# Designing a minibinder against UPF0102 protein HOP33_09425

The starting design is a 67-residue minibinder of three helices, set against the N-terminal region of HOP33_09425, a UPF0102 protein from Verrucomicrobiota. All structures and binding outcomes here are computed, and none has been checked by experiment.

Target sequence: MNPLRKVLALFARKPKPEHLRRGELGERAAEKRLRKLGMKFLVRNFRSARGEVDLIFRDEDCLVFVEVKTRSSEEWTRPAAAVDARKKRLLSQTALDYLRLLKNPEVKIRFDIVEVLLKDGEVREVRHLPNTFPMSKGYRYG

Starting binder: MTERTREIRKDNQRRFAIVARQNAGYFGLSRAQLRRIQSLVQRIVDARTNRQFMARLNALKRYVDSL

The predicted pose of the binder on its target:
Amino acid sequence: MNPLRKVLALFARKPKPEHLRRGELGERAAEKRLRKLGMKFLVRNFRSARGEVDLIFRDEDCLVFVEVKTRSSEEWTRPAAAVDARKKRLLSQTALDYLRLLKNPEVKIRFDIVEVLLKDGEVREVRHLPNTFPMSKGYRYG
Amino acid sequence: MTERTREIRKDNQRRFAIVARQNAGYFGLSRAQLRRIQSLVQRIVDARTNRQFMARLNALKRYVDSL
Repeated sequence: MNPLRKVLALFARKPKPEHLRRGELGERAAEKRLRKLGMKFLVRNFRSARGEVDLIFRDEDCLVFVEVKTRSSEEWTRPAAAVDARKKRLLSQTALDYLRLLKNPEVKIRFDIVEVLLKDGEVREVRHLPNTFPMSKGYRYG
Repeated sequence: MTERTREIRKDNQRRFAIVARQNAGYFGLSRAQLRRIQSLVQRIVDARTNRQFMARLNALKRYVDSL
């Protein structure tokens, strides 16, 4: 079995129920939080050839690209990790791909992070970090 | 298989495509082979039924086996 096939086998395994509930609970909690702030839900789990974005919302004249980080109790005590430059670049690329699908509308954009604490299968806390970083240098919209 | 499970499995295939691209040199993948992998993954993502999902996942497996 070639090395790439071994990697594919790992990604082709059926997910465990725990994994399904955890990821879905985090995204749903983030979505609920942002809706309560008056933001309009647009897309869940947008993916392009260049990357993925967990949630896309509209906040007045701004499109908001959201990264959801689901944290456990052990992870919650750690400081929120900065989004590294590579992740920022991938998110910027994916945001541009979404905007191209909409025929490059004249709108503002921003990137938000939502951290969700899951403990014992339940959402315990949601932290919204608005406007966490700008579009990466070299990727401009507008 | 539930629609929720299918969506998670699609996301895993998106992640597989990312890993293949990021490590193309290690896997000996040409640009054309990466494009083919991405195309096959997109077909999986676009599947509307469990039958389509499984058939398209199997097509990706067959292509990767041929490399």

The binder's first and third helices hold the target's N-terminal helix. On the first, Phe16 lies against the target's Leu4, Val7, Leu8 and Phe11, while Thr5, Ile8 and Arg9 meet the target's Pro15. On the third, Leu60, Lys61 and Val64 cover the target's Leu8, and Asp65 forms a salt bridge with the target's Arg5.

Each mutant is compared with the parent sequence, meaning the best design up to that point.

## 1. R14Y

Binder Arg14, on the first helix, has no lasting contact with the target. The predicted effect of R14Y on binding is unfavorable. The mutant cannot be placed on the target with confidence, and the contacts do not explain why.

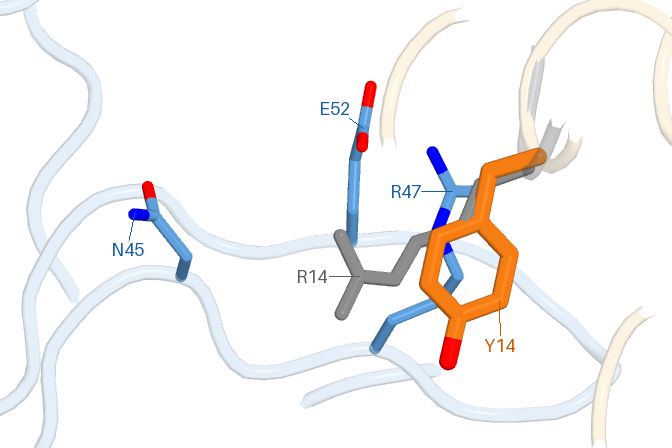
R14Y is overlaid on the parent's pose near target Asn45, Arg47 and Glu52, with the old side chain gray, the new one orange and target residues blue. The close-ups each come from a single predicted structure, whose polar contacts are dashed; the text follows the consensus of the predictions, so the two can differ.

## 2. R9A/R15L/I18S

In the binder's first helix, Arg9 hydrogen-bonds to the backbone of target Ala12 and touches Pro15, Arg15 rests on target Phe11, and Ile18 has no regular partner. R9A/R15L/I18S is expected to make the binder less potent than the parent sequence. No reliable pose emerges. Alanine cannot make the side-chain hydrogen bond and serine favors a helix less than isoleucine does, but no single replacement can be blamed.

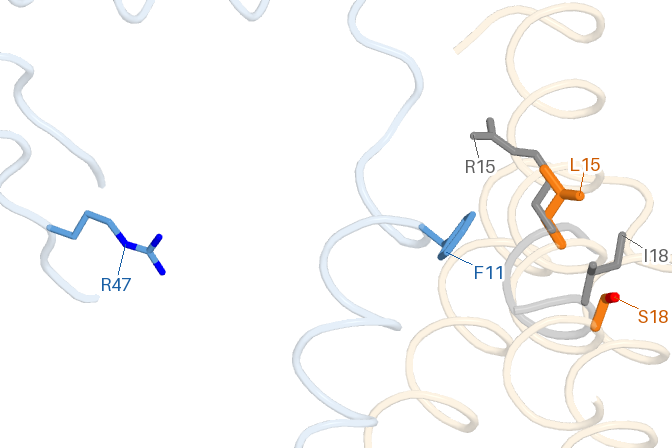
R15L and I18S are shown with target Phe11 and Arg47.

## 3. R15E

This mutant reverses the charge of binder Arg15, which lies against target Phe11. Modelled binding after R15E is better than that of the parent sequence, and the replacement is carried forward.

Glu15 keeps the Phe11 contact and forms salt bridges with target Arg35 and Arg44. These two positive charges probably outweigh the nearby target Glu31, so an acid suits the site. Further along the helix, binder Asn23 gains a hydrogen bond to the backbone of target Phe41 and binder Phe27 reaches target Leu42, while binder Asn12 eases off Phe11. The interface now extends onto the target's strands.

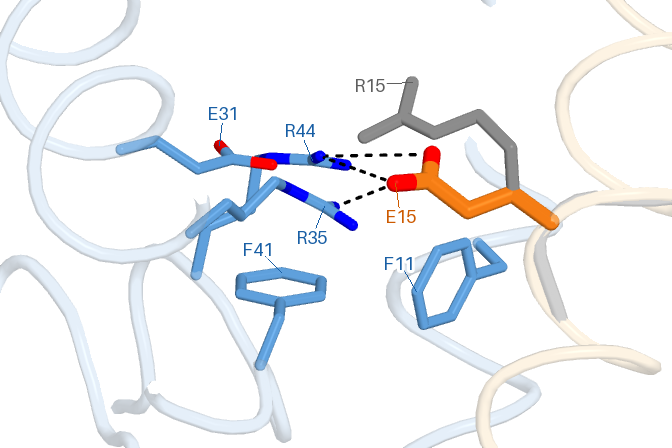
R15E is shown among target Phe11, Glu31, Arg35, Phe41 and Arg44, with the old binder overlaid on the new pose.

## 4. I37L

Binder Ile37, in the second helix, only grazes target Leu4. Predicted affinity for the I37L mutant drops sharply, and its placement becomes uncertain. So small a contact hardly accounts for this; the altered branching may disturb packing among the binder's own helices.

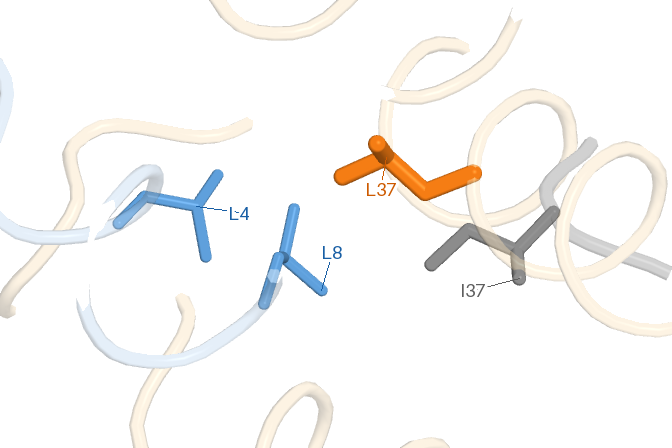
I37L is shown beside target Leu4 and Leu8.

## 5. F27W

Binder Phe27, late in the first helix, touches target Pro3, Leu4, Val7 and Leu42. The computed effect of F27W on binding is unfavorable, with no dependable pose. The larger indole ring may be hard to fit between the target's N-terminal helix and Leu42.

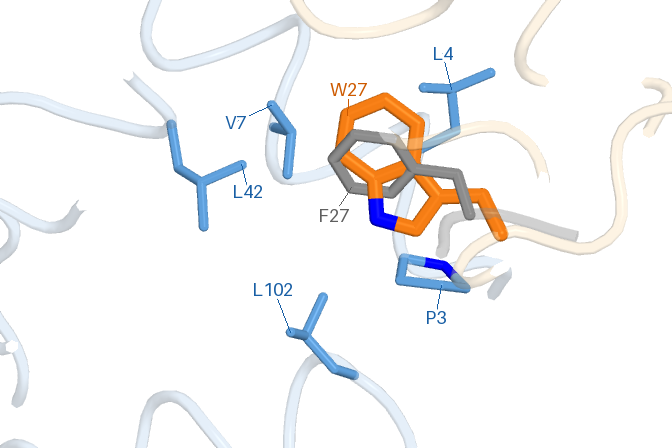
F27W is shown with target Pro3, Leu4, Val7, Leu42 and Leu102.

## 6. Q22D

Binder Gln22, in the first helix, hydrogen-bonds through its backbone to target Arg58. Q22D is predicted to leave the binder much less potent than the parent sequence. The mutant has no convincing pose. Since aspartate has the same backbone groups, the known contact does not explain the loss.

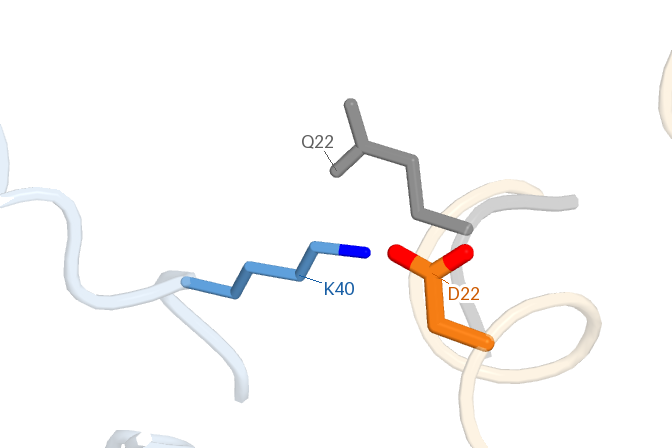
Q22D is shown near target Lys40.

## 7. L57Y

Binder Leu57, on the third helix, sits against target Ala12. Predicted binding after L57Y is weaker than that of the parent sequence.

Tyr57 still touches Ala12, but binder Arg9 loses its hold on target Ala12 and Pro15, and binder Phe27 leaves target Leu42. The bulky ring may shift the target's N-terminal helix, costing contacts elsewhere without adding a partner.

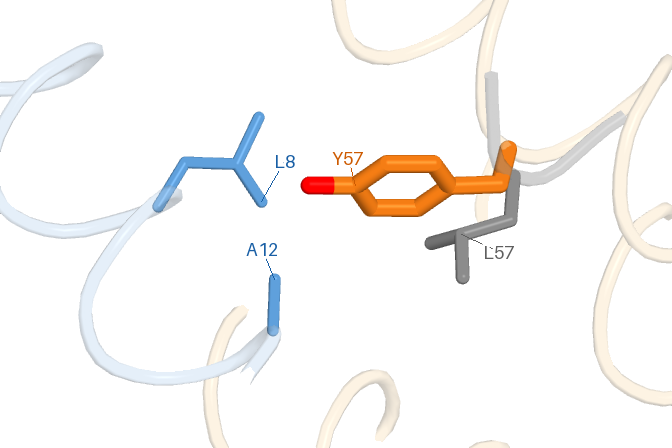
L57Y is shown beside target Leu8 and Ala12.

## 8. F27I

This replacement puts an aliphatic side chain in place of binder Phe27, the ring that meets target Pro3, Leu4, Val7 and Leu42. Predicted affinity for F27I falls steeply, and no trustworthy pose is found. Hydrophobicity alone seems insufficient here; isoleucine branches next to the backbone, which may fit poorly at this end of the helix.

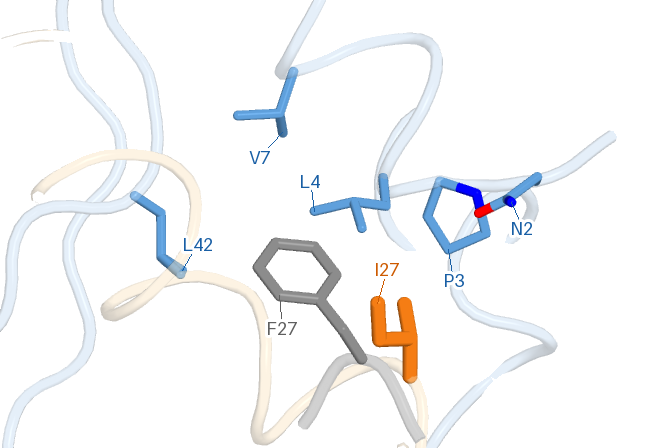
F27I is overlaid on the parent's pose near target Pro3, Leu4, Val7 and Leu42.

## 9. Q13M/Y26F/F27L

All three positions lie in the binder's first helix. Gln13 hydrogen-bonds to the backbone of target Phe11, Tyr26 touches target Arg58 and Leu102, and Phe27 spans target Pro3, Leu4, Val7 and Leu42. The predicted effect of Q13M/Y26F/F27L is strongly favorable, and this mutant becomes the parent sequence.

Met13 trades the hydrogen bond for nonpolar contact with target Leu8, Phe11 and Ala12. Phe26 settles among target Leu42, Arg58, Leu63, Leu102, Pro105 and Val107, whereas Leu27 only brushes target Leu4 and Val7. Binder Leu57 slips back from target Ala12, and binder Arg4 comes near the like-charged target Arg21.

Removing the tyrosine hydroxyl plausibly lets the ring enter a largely hydrophobic pocket, and leucine may make room without isoleucine's branching at the backbone. The gain, however, can be credited only to the three together.

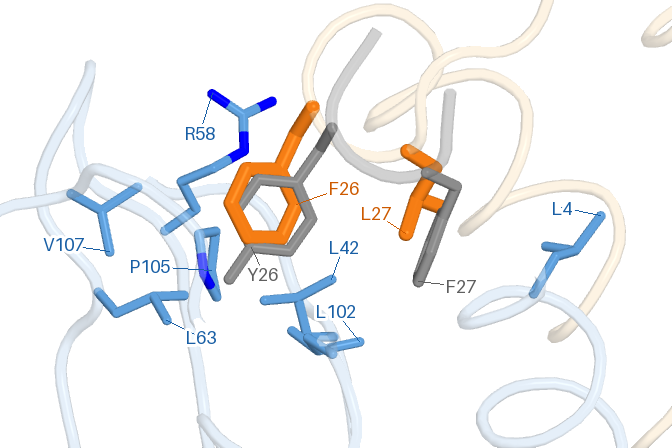
Y26F and F27L are shown with target Leu4, Leu42, Arg58, Leu63, Leu102, Pro105 and Val107.

## 10. Q22D

Q22D is now made in the parent sequence carrying Met13, Phe26 and Leu27, where binder Gln22 still bonds through its backbone to target Arg58. The replacement is expected to make the binder more potent, and it is kept.

Asp22 retains that bond, and binder Arg4 no longer sits close to target Arg21. An acid may suit the basic surroundings, including target Lys40, although no new salt bridge appears. The contacts leave the reversal from mutant 6 unexplained, but the effect evidently depends on the rest of the binder.

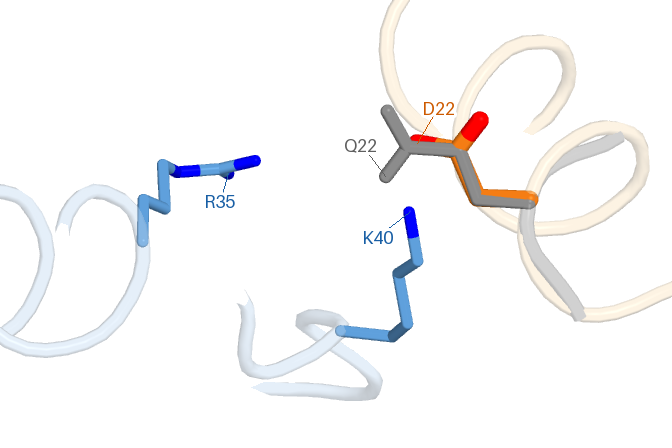
Q22D is shown near target Arg35 and Lys40.

## 11. N12V/F26E/K61D

Binder Asn12 skims target Phe11, and binder Phe26 occupies the pocket of target Leu42, Arg58, Leu63, Leu102 and Pro105. On the third helix, Lys61 lies against target Leu8 and the like-charged Arg5. Modelled binding after N12V/F26E/K61D is far worse than that of the parent sequence.

The complex has no well-defined pose. Burying a carboxylate among leucines is a likely cost, though the replacements are not separated and an acid at position 61 cannot be judged on its own.

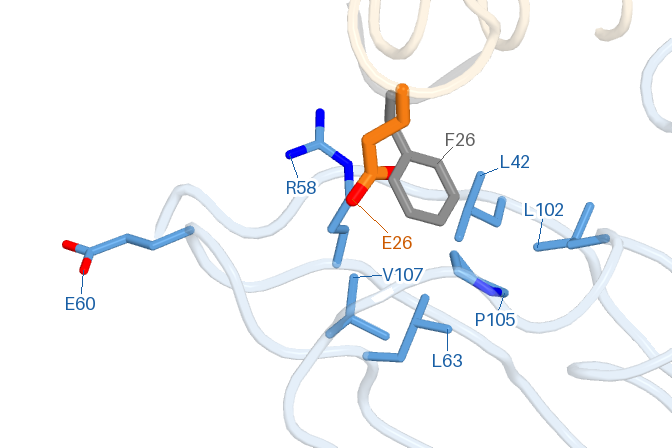
F26E is overlaid on the parent's pose among target Leu42, Arg58, Leu63, Leu102 and Pro105.

## 12. R9H

Binder Arg9 donates a hydrogen bond to the backbone of target Ala12 and leans on Pro15. Predicted affinity for R9H stays about the same, and the parent sequence is retained. His9 gives up the bond but touches target Lys14 as well as Pro15, suggesting that the bond is dispensable when other contact takes its place.

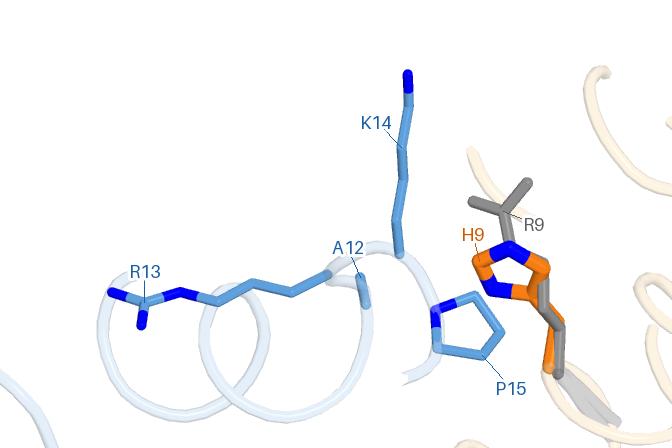
R9H is shown along target Ala12, Arg13, Lys14 and Pro15.

## 13. L67M

Leu67, the binder's last residue, makes only glancing contact with target Asn2 and Leu4. L67M has essentially no predicted effect on binding and is not adopted. Met67 rests more fully on Leu4, but extra contact at a flexible chain end probably counts for little.

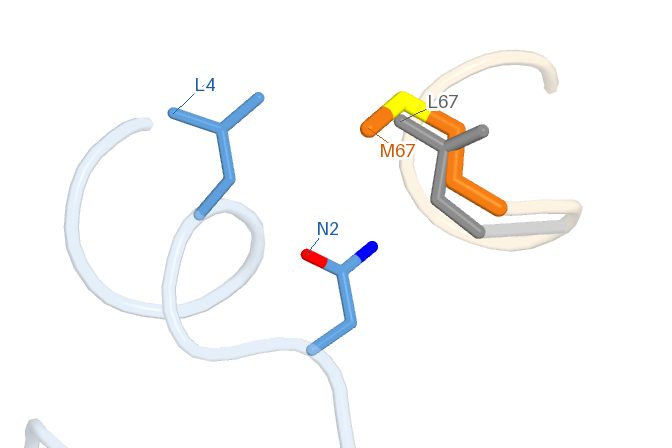
L67M is shown beside target Asn2 and Leu4.

## 14. R9A/D22E/L57P

Binder Arg9 engages target Ala12 and Pro15, binder Asp22 bonds through its backbone to target Arg58, and binder Leu57 just reaches Ala12. R9A/D22E/L57P is expected to make the binder far less potent than the parent sequence.

Ala9 keeps only Pro15, Glu22 preserves the backbone bond, and Pro57 has no steady partner. Binder Phe26 also loses target Leu42. Proline within the third helix is a natural suspect because it breaks helical hydrogen bonding, but its share is not isolated.

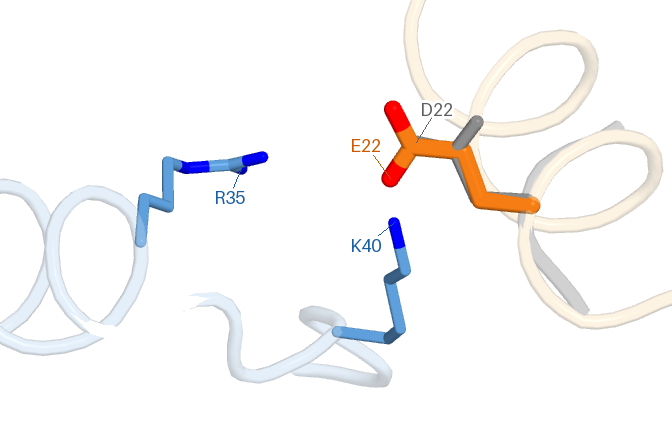
D22E is shown near target Arg35 and Lys40.

## 15. E15Q

Binder Glu15 touches target Phe11 and Phe41 and, close to target Glu31, forms salt bridges with Arg35 and Arg44. Computed binding after E15Q is much worse than that of the parent sequence.

Gln15 keeps only the Phe11 contact. Glutamine is nearly the same shape as glutamate but neutral, so this comparison points strongly to the negative charge as what the site rewards.

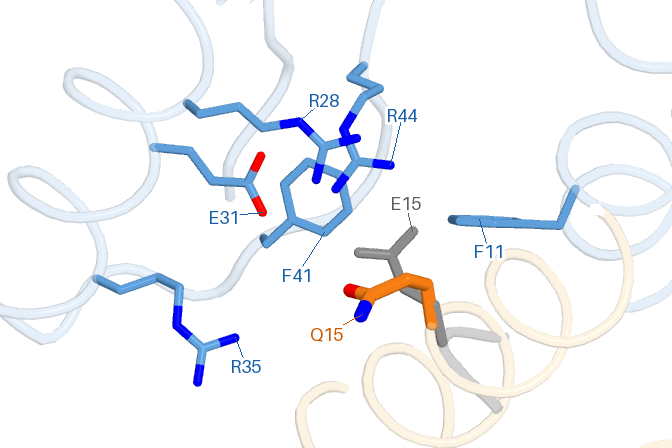
E15Q is shown among target Phe11, Glu31, Arg35, Phe41 and Arg44.

## 16. V19I

Binder Val19, midway along the first helix, nestles against target Phe11, Phe41 and Leu42. Predicted affinity for V19I goes down markedly. Ile19 touches the same three residues, so lost partners are not the cause. The space may be too tight for even one more carbon.

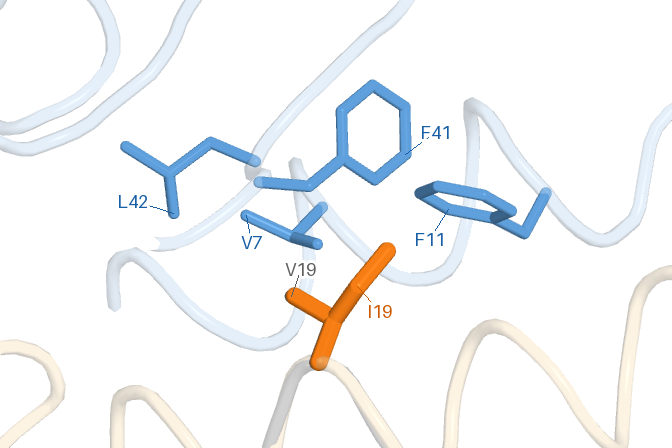
V19I is shown with target Val7, Phe11, Phe41 and Leu42.

## 17. V19L

Here leucine replaces binder Val19 against target Phe11, Phe41 and Leu42. The predicted effect of V19L is strongly unfavorable.

Leu19 gains target Val7 but loses Phe41. Binder Glu15 also leaves Phe41 and binder Phe26 leaves Leu42, although binder Asp22 picks up target Lys40. As with isoleucine, the larger side chain probably keeps the helix from seating closely on the target's strand.

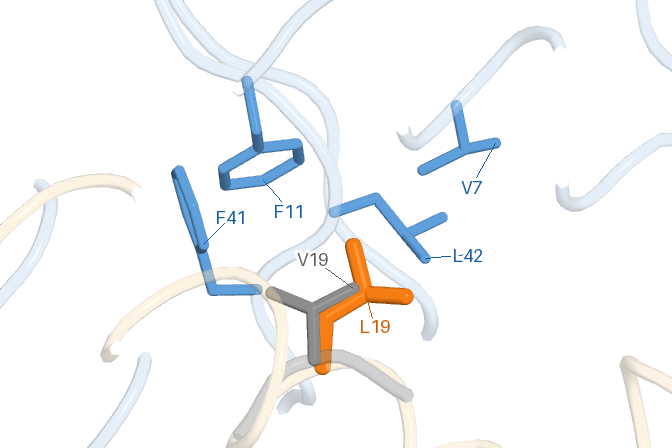
V19L is shown with target Val7, Phe11, Phe41 and Leu42.

## What this target wants from a binder

The best design overall is mutant 10, which carries Q13M/R15E/Q22D/Y26F/F27L. It has a confidently modelled interface and is predicted to bind far better than the starting design.

Final binder: MTERTREIRKDNMREFAIVARDNAGFLGLSRAQLRRIQSLVQRIVDARTNRQFMARLNALKRYVDSL

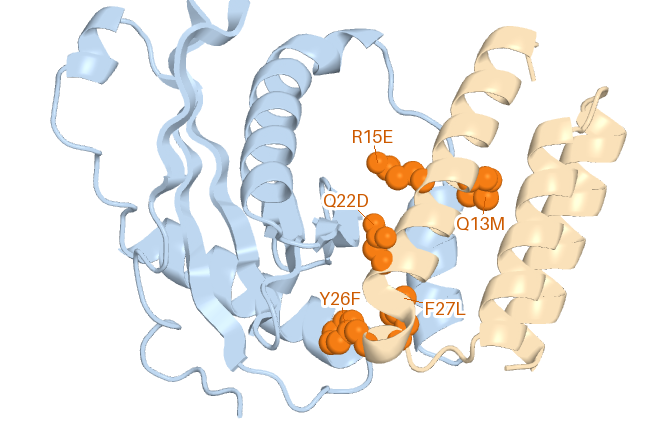
The final complex shows the target in pale blue and the binder in pale orange, with side chains that differ from the start as orange spheres.

The predictions favor a nonpolar grip on the target's N-terminal helix, made by binder Met13, Phe16, Leu60 and Val64, with binder Asp65 paired to target Arg5. Apart from Met13, these are inherited from the start and were never varied.

They also favor a first helix that reaches the target's strands. Binder position 15 wants a negative charge facing target Arg35 and Arg44, and position 19 wants the compact valine against target Phe11, Phe41 and Leu42. Binder Asn23 hydrogen-bonds to target Arg58 and the Phe41 backbone, and binder Phe26 fills the pocket lined by target Leu42, Leu63 and Leu102. Phe26 is supported only together with Met13 and Leu27, and Asp22 helps only with those three in place.

The models argue against neutralizing binder position 15, enlarging position 19, placing tryptophan or isoleucine at 27, or placing tyrosine at 57. A charge at 26 and proline at 57 are also suspect, though both were tried only in combination. Histidine at 9 and methionine at 67 are tolerated, but as R14Y and I37L show, a position with little target contact is not necessarily free to change.